# Editing a minibinder against an MmcQ/YjbR family protein

A phenylalanine on a target helix, with a methionine about one turn along, marks the centre of this site. The target is an MmcQ/YjbR family DNA-binding protein from Cellulosilyticum, and the binder is a 93-residue miniprotein.

Target sequence: MIPREAIKEFCLTLPGAYLDYPFDEEWQALRIRENHKSFAFIFKHQGKLYVNVKCEPLKAQFLREMYLQIIPGYHMNKKHWNSIVVDEDLSEGLLWQLIKESHELVYPKKKVKKNE

Starting binder: MTKEKIEALKELKKKLIKEYNKKEADFVSFVLLFATLYVILSEKAKAIVNKDFFELQYPGMSVKFNLKDQSNKSIKKAFKDMIKLADKVLKEN

This is the structural model for those sequences.
């Protein structure tokens, strides 16, 4: 089972990532310094460890059908957020990729305009 | 198809080729790339997902994966089929 500390450490390697506690010590929010938006939340509920991530709506629905660990976002907009149950069977590679994709979605968008 | 989706499809094709060329296929990468292909093509494509298979149905071509056969050969074939679909769509646009 992937420990909470490993998930937090992975999130903090991503550009601009910082740790915040928007509600209490249990809910860890991983945010981006550039816009202060959250790309992941790490929390326990009813003895289970969860990671909330943002996802494109159609992709989110597809993933929920493929993986038992992926469910509609707990305490989040369910269209754009999934909850990932961090259990013994969860693929580490899947978790890292979903976190990276969420970070990319939340990270400040480049304008089409050039900086020349 | 928008210019943005055309460019996204070109980038996805590069990733599909990279995965296809790996010695060992990665099922997680396959699922995530399949989902991304569906999102890009969603105006014309339909996806069917159940315990036995998933399928991307596009006019004139479908890509189907048997979930009961996750062998390296089966996953690589699915990558190849997705590359073919990407090529077909890019030719049409």
């Amino acid at each position: 089972m992937i420990p909470r500390e490993a998930i937090k450490e992975f999130c903090l390697t991503l550009p601009g990532a910082y740790l915040d506690y928007p509600f209490d010590e249990e809910w860890q929010a991983l945010r981006i310094r550039e816009n202060h938006k959250s790309f992941a939340f790490i929390f326990k509920h009813q003895g289970k460890l969860y990671v909330n991530v943002k996802c494109e709506p159609l992709k989110a629905q597809f993933l929920r059908e493929m993986y038992l660990q992926i469910i509609p976002g707990y305490h989040m907009n369910k269209k754009h957020w999934n909850s990932i149950v961090v259990d013994e069977d969860l693929s580490e590679g899947l978790l890292w990729q979903l976190i990276k994709e969420s970070h990319e979605l939340v990270y400040p968008k480049k304008k089409v305009k050039k900086n020349e | 198809m928008t210019k943005e989706k055309i460019e996204a499809l070109k980038e996805l094709k590069k990733k599909l080729i990279k995965e296809y060329n790996k010695k060992e296929a990665d099922f997680v990468s396959f699922v995530l790339l399949f989902a991304t292909l569906y999102v890009i093509l969603s105006e014309k494509a339909k996806a069917i997902v159940n315990k036995d298979f998933f399928e991307l149905q596009y006019p004139g071509m479908s890509v189907k994966f048997n979930l009961k056969d996750q062998s390296n050969k089966s996953i690589k074939k699915a990558f190849k089929d997705m590359i073919k679909l990407a090529d077909k769509v890019l030719k049409e646009n």

All structures here are computed, and effects on binding are judged by a model's score for the interface, with nothing measured.

That phenylalanine is the target's F62, and the methionine is M66. In the starting design, the binder's second helix supplies most of the contacts: V31 meets M66 and Y67, F34 meets F62, and A35 lies against K59 and F62. V28 and L32 reach the target's L94, with L32 also touching L63 and Q97. Further along, T36 hydrogen-bonds to K59, Y38 rests on L58, and V39 meets E56 and K59. Binder strand residues V49 and F54 both cover F62 and M66.

Each variant carries one binder edit and is compared with the reference, the best design up to that point.

## T36I

T36I is far inferior to the starting design by the score. The binder's threonine hydrogen-bonds to the target's K59, whereas the isoleucine variant cannot be placed reliably. Isoleucine keeps the beta branch but is larger and has no hydroxyl, so it probably makes a poor neighbour for the lysine's charged tip.

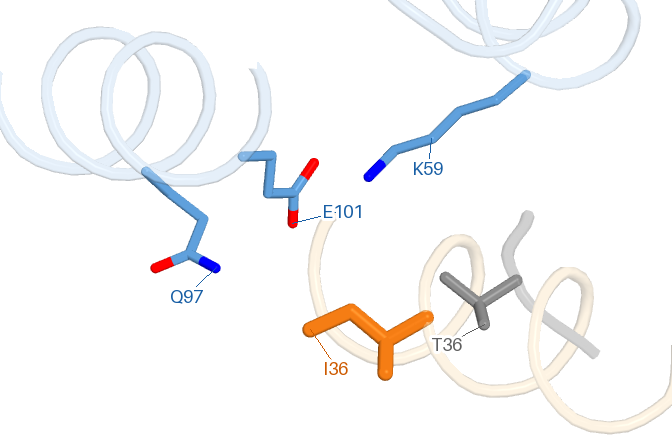
T36I beside target K59, Q97 and E101, with the old side chain gray, the new one orange and target residues blue. These views use one predicted model apiece and draw its polar contacts as dashes; the discussion ignores those that don't recur across predictions.

## F54D

With F54D, the score falls far below the reference. The original ring, on the binder's second strand, lies against the target's F62 and M66; with aspartate, the docking becomes uncertain. A short, charged side chain is likely a poor cover for two nonpolar residues.

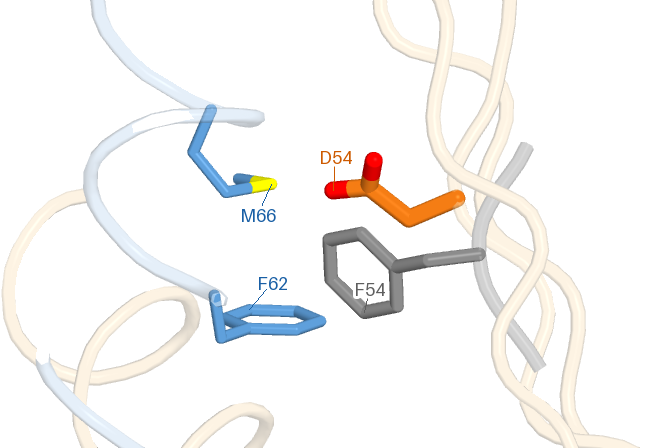
F54D with target F62 and M66.

## V31L

V31L is inferior by the score. Leucine keeps valine's contacts with the target's M66 and Y67 and adds F62, while binder V49 loses touch with E65. Both side chains are hydrophobic, so shape may be the issue: leucine branches farther from the backbone and could nudge the surrounding packing.

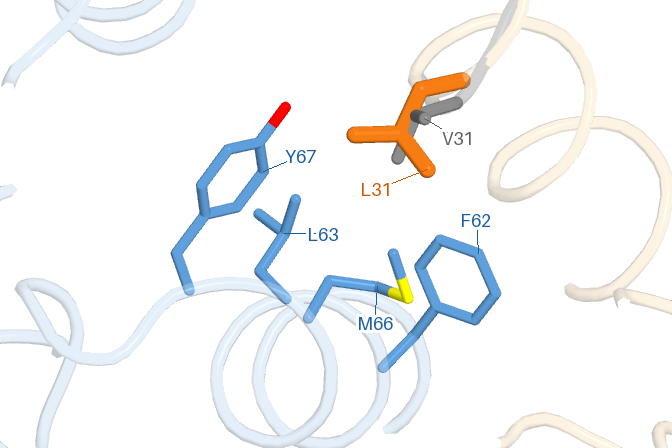
V31L among target F62, L63, M66 and Y67.

## A47L

A47L is superior by the score and becomes the reference. Alanine, on the binder's first strand, makes no consistent contact with the target, but leucine reaches F62. Binder V31 also picks up F62, while V49 lets go of M66. The gain plausibly comes from enclosing the aromatic ring more fully in nonpolar side chains.

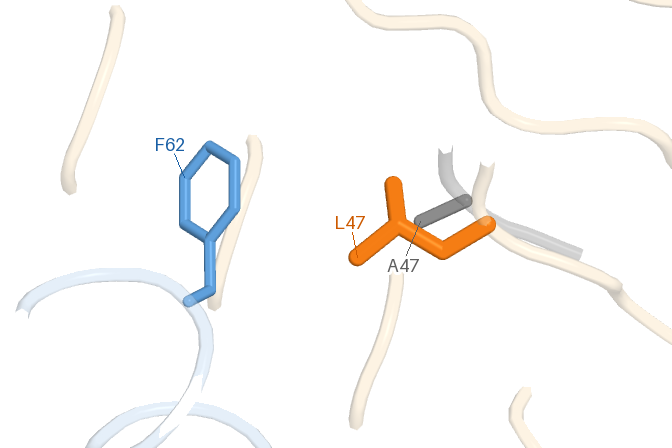
A47L next to target F62.

## A35L

The score puts A35L far behind the new reference. Alanine's methyl group sits against the target's K59 and F62, and with leucine the model finds no dependable arrangement. The binder helix probably passes too close to the target here to admit three more carbons.

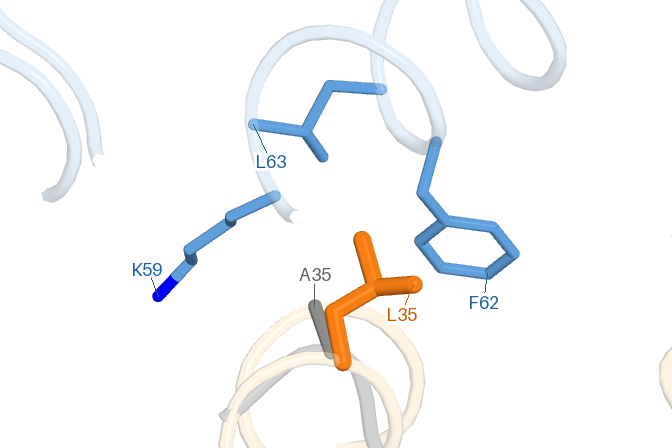
A35L, laid onto the earlier design's pose, with target K59, F62 and L63.

## V49Y

V49Y proves inferior by the score. Valine touches the target's F62 and E65; tyrosine retains E65 but trades F62 for M66. Binder V31 loses F62 as well. The larger ring seems to loosen the packing around the target's phenylalanine.

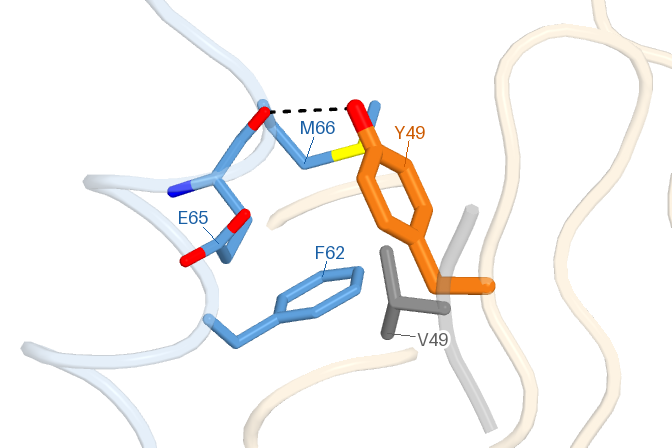
V49Y with target F62, E65 and M66.

## L47E

By the score, L47E is far inferior. Leucine's contact with the target's F62 is gone, and the new carboxylate sits near the target's E65, where the two negative charges are expected to repel. A contact that binder F27 makes with M66 in the reference also disappears. Lost nonpolar cover and repulsion may both contribute.

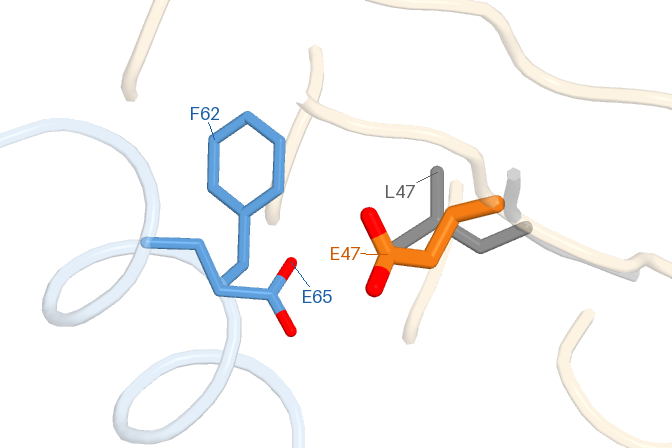
L47E near target F62 and E65.

## F54Y

F54Y also comes out far inferior by the score. Phenylalanine's contacts with the target's F62 and M66 give way to an uncertain docking, although only a hydroxyl is added. That group may lack room or a hydrogen-bond partner. Taken with aspartate, this suggests that the position needs a wholly nonpolar side chain.

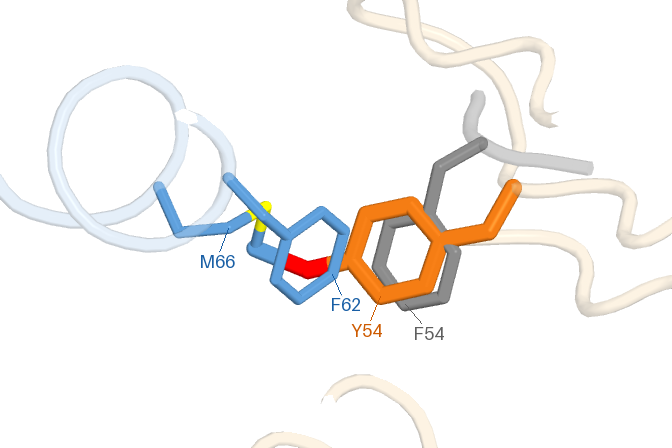
F54Y against target F62 and M66.

## F27V

The score rates F27V inferior to the reference. From the binder's second helix, phenylalanine reaches the target's M66, whereas valine makes no lasting contact. The shorter side chain presumably leaves part of the methionine uncovered.

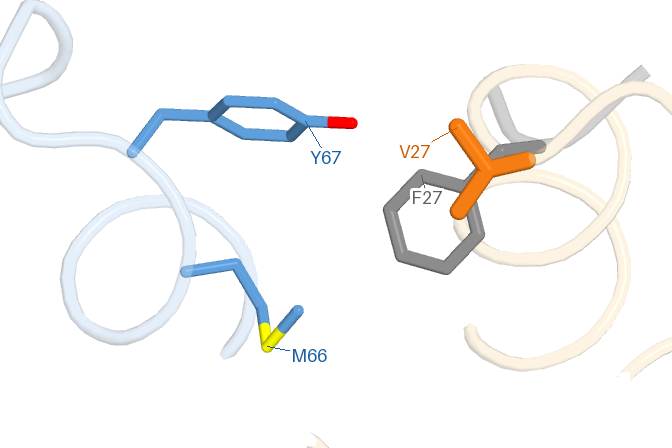
F27V with target M66 and Y67.

## A35N

A35N is far inferior by the score. Where alanine fits against the target's K59 and F62, asparagine leaves the complex without a trustworthy placement. Since both nonpolar leucine and a polar amide fare badly, added bulk is the simplest shared explanation.

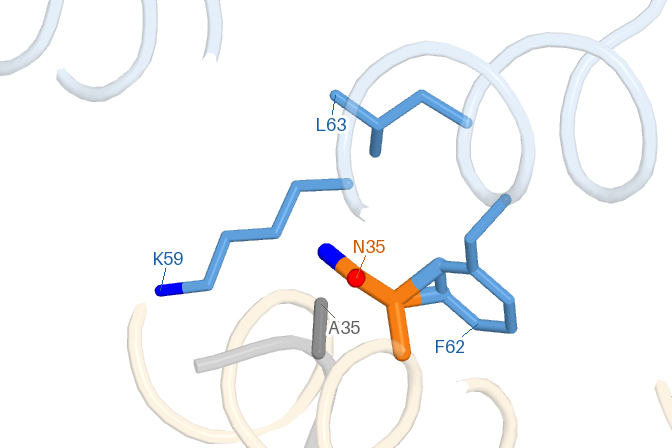
A35N beside target K59, F62 and L63.

## L32E

For L32E, the result is a far inferior score. The binder's leucine sits between two target helices, touching L63 on one and L94 and Q97 on the other. The glutamate variant has no well-defined docking. Burying a carboxylate in this largely nonpolar seam would probably be costly.

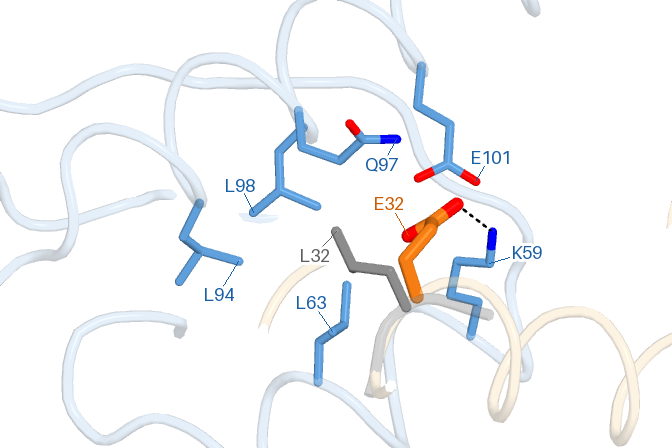
L32E with target K59, L63, L94, Q97, L98 and E101.

## A35E

A35E scores far below the reference. Alanine's contacts with the target's K59 and F62 are again replaced by an unreliable placement. Glutamate could in principle pair with the lysine, but an opposite charge apparently cannot make up for a lack of space.

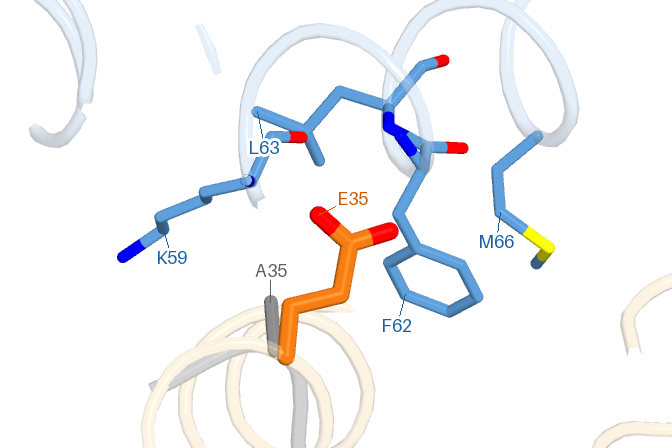
A35E, laid onto the earlier design's pose, with target K59, F62, L63 and M66.

## F54G

F54G is, by the score, far inferior. Glycine keeps no regular contact with the target, so the ring's cover of F62 and M66 is lost, and the binder strand may become more flexible too. All three substitutions here point to a need for phenylalanine's particular size and nonpolar surface.

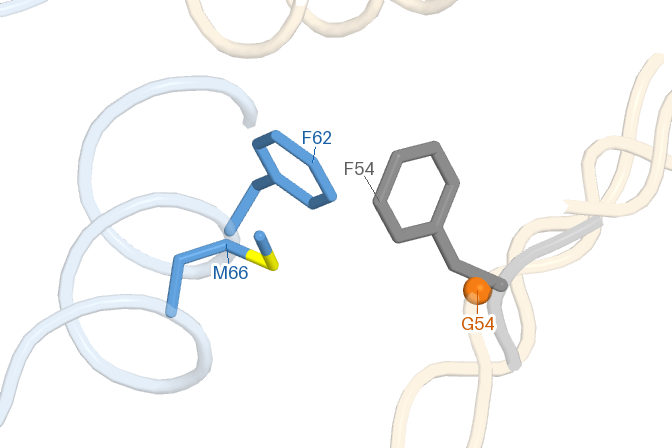
F54G with target F62 and M66.

## T36Y

The score marks T36Y as far inferior. Threonine's hydrogen bond to the target's K59 disappears, and tyrosine finds no stable partner. Elsewhere, binder F27 loses M66 and binder L32 loses L63. Tyrosine has a hydroxyl but holds it much farther out, so this result and T36I together suggest that K59 needs a small polar partner.

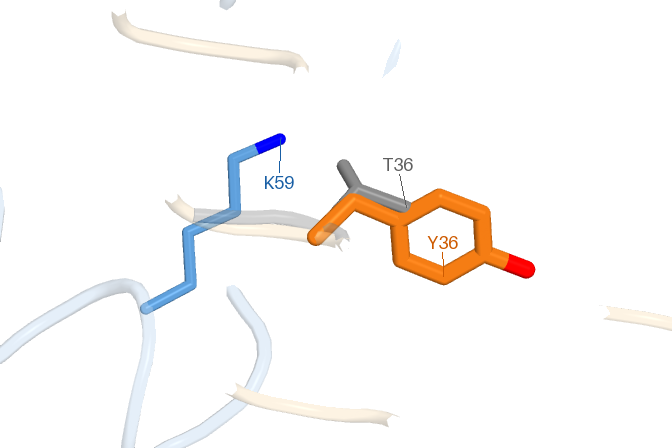
T36Y beside target K59.

## V31I

V31I is superior by the score and takes over as the reference. Isoleucine keeps the target's M66 and Y67 but drops valine's contact with F62, and binder F27 loses M66, so the contacts do not explain the gain. Isoleucine may fill the space better by adding a carbon while keeping the beta branch that leucine lacks, although leucine was tried before A47L was in place.

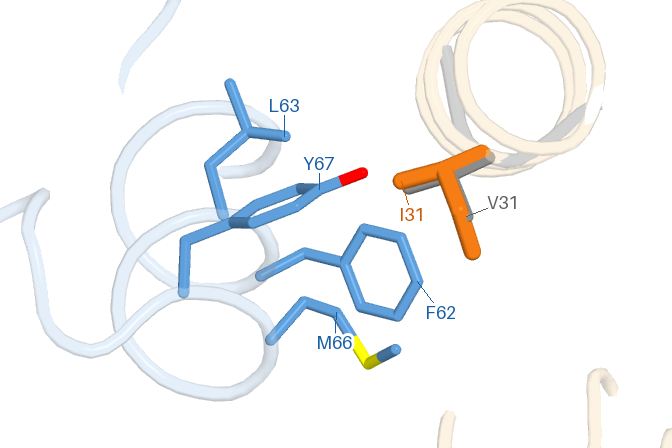
V31I among target F62, L63, M66 and Y67.

## A35G

A35G earns a superior score and is carried forward. Glycine only grazes the target's K59 and F62, against which alanine rested, but its neighbours gain. Binder I31 now reaches F62, and binder L32 both touches K59 and hydrogen-bonds to it through the backbone. Glycine usually costs a helix some stability, yet removing the methyl seems to let the surfaces settle closer. This fits the poor showing of all three larger residues here.

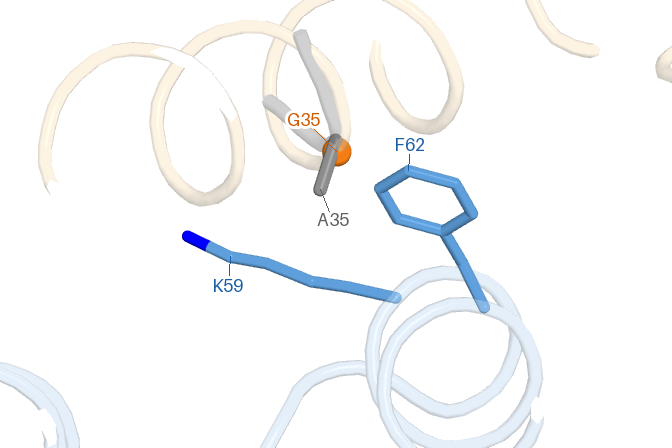
A35G with target K59 and F62.

## The resulting design

The best design overall carries V31I/A35G/A47L. It is far superior to the start by the score, and its interface is predicted with confidence.

Final binder: MTKEKIEALKELKKKLIKEYNKKEADFVSFILLFGTLYVILSEKAKLIVNKDFFELQYPGMSVKFNLKDQSNKSIKKAFKDMIKLADKVLKEN

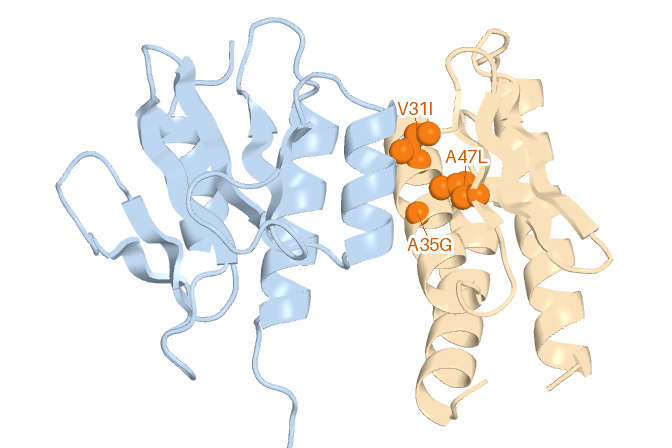
The whole final complex, with the target pale blue, the binder pale orange and the side chains that differ from the start as orange spheres.

## What this target wants from a binder

The predictions favor a close nonpolar enclosure of the target's F62 and M66. On the binder, that means phenylalanine at 54, leucine at 47, compact valine at 49 and isoleucine at 31. Phenylalanine is preferred to valine at 27, though its contact with M66 does not persist. V28, F34, Y38 and V39 also line the interface, but their preferences are untested.

Around the target's K59, the predictions favor a close approach of the binder helix. Glycine at 35 appears to make room, threonine at 36 supplies a hydrogen bond, and leucine at 32 adds a backbone hydrogen bond while resting against L63 and Q97.

For predicted binding, avoid anything larger than alanine at 35, bulkier replacements for T36, leucine at 31 and tyrosine at 49 or 54. Keep the ring at 54, and keep acidic side chains out of 32, 54 and 47, the last of which lies near the target's E65.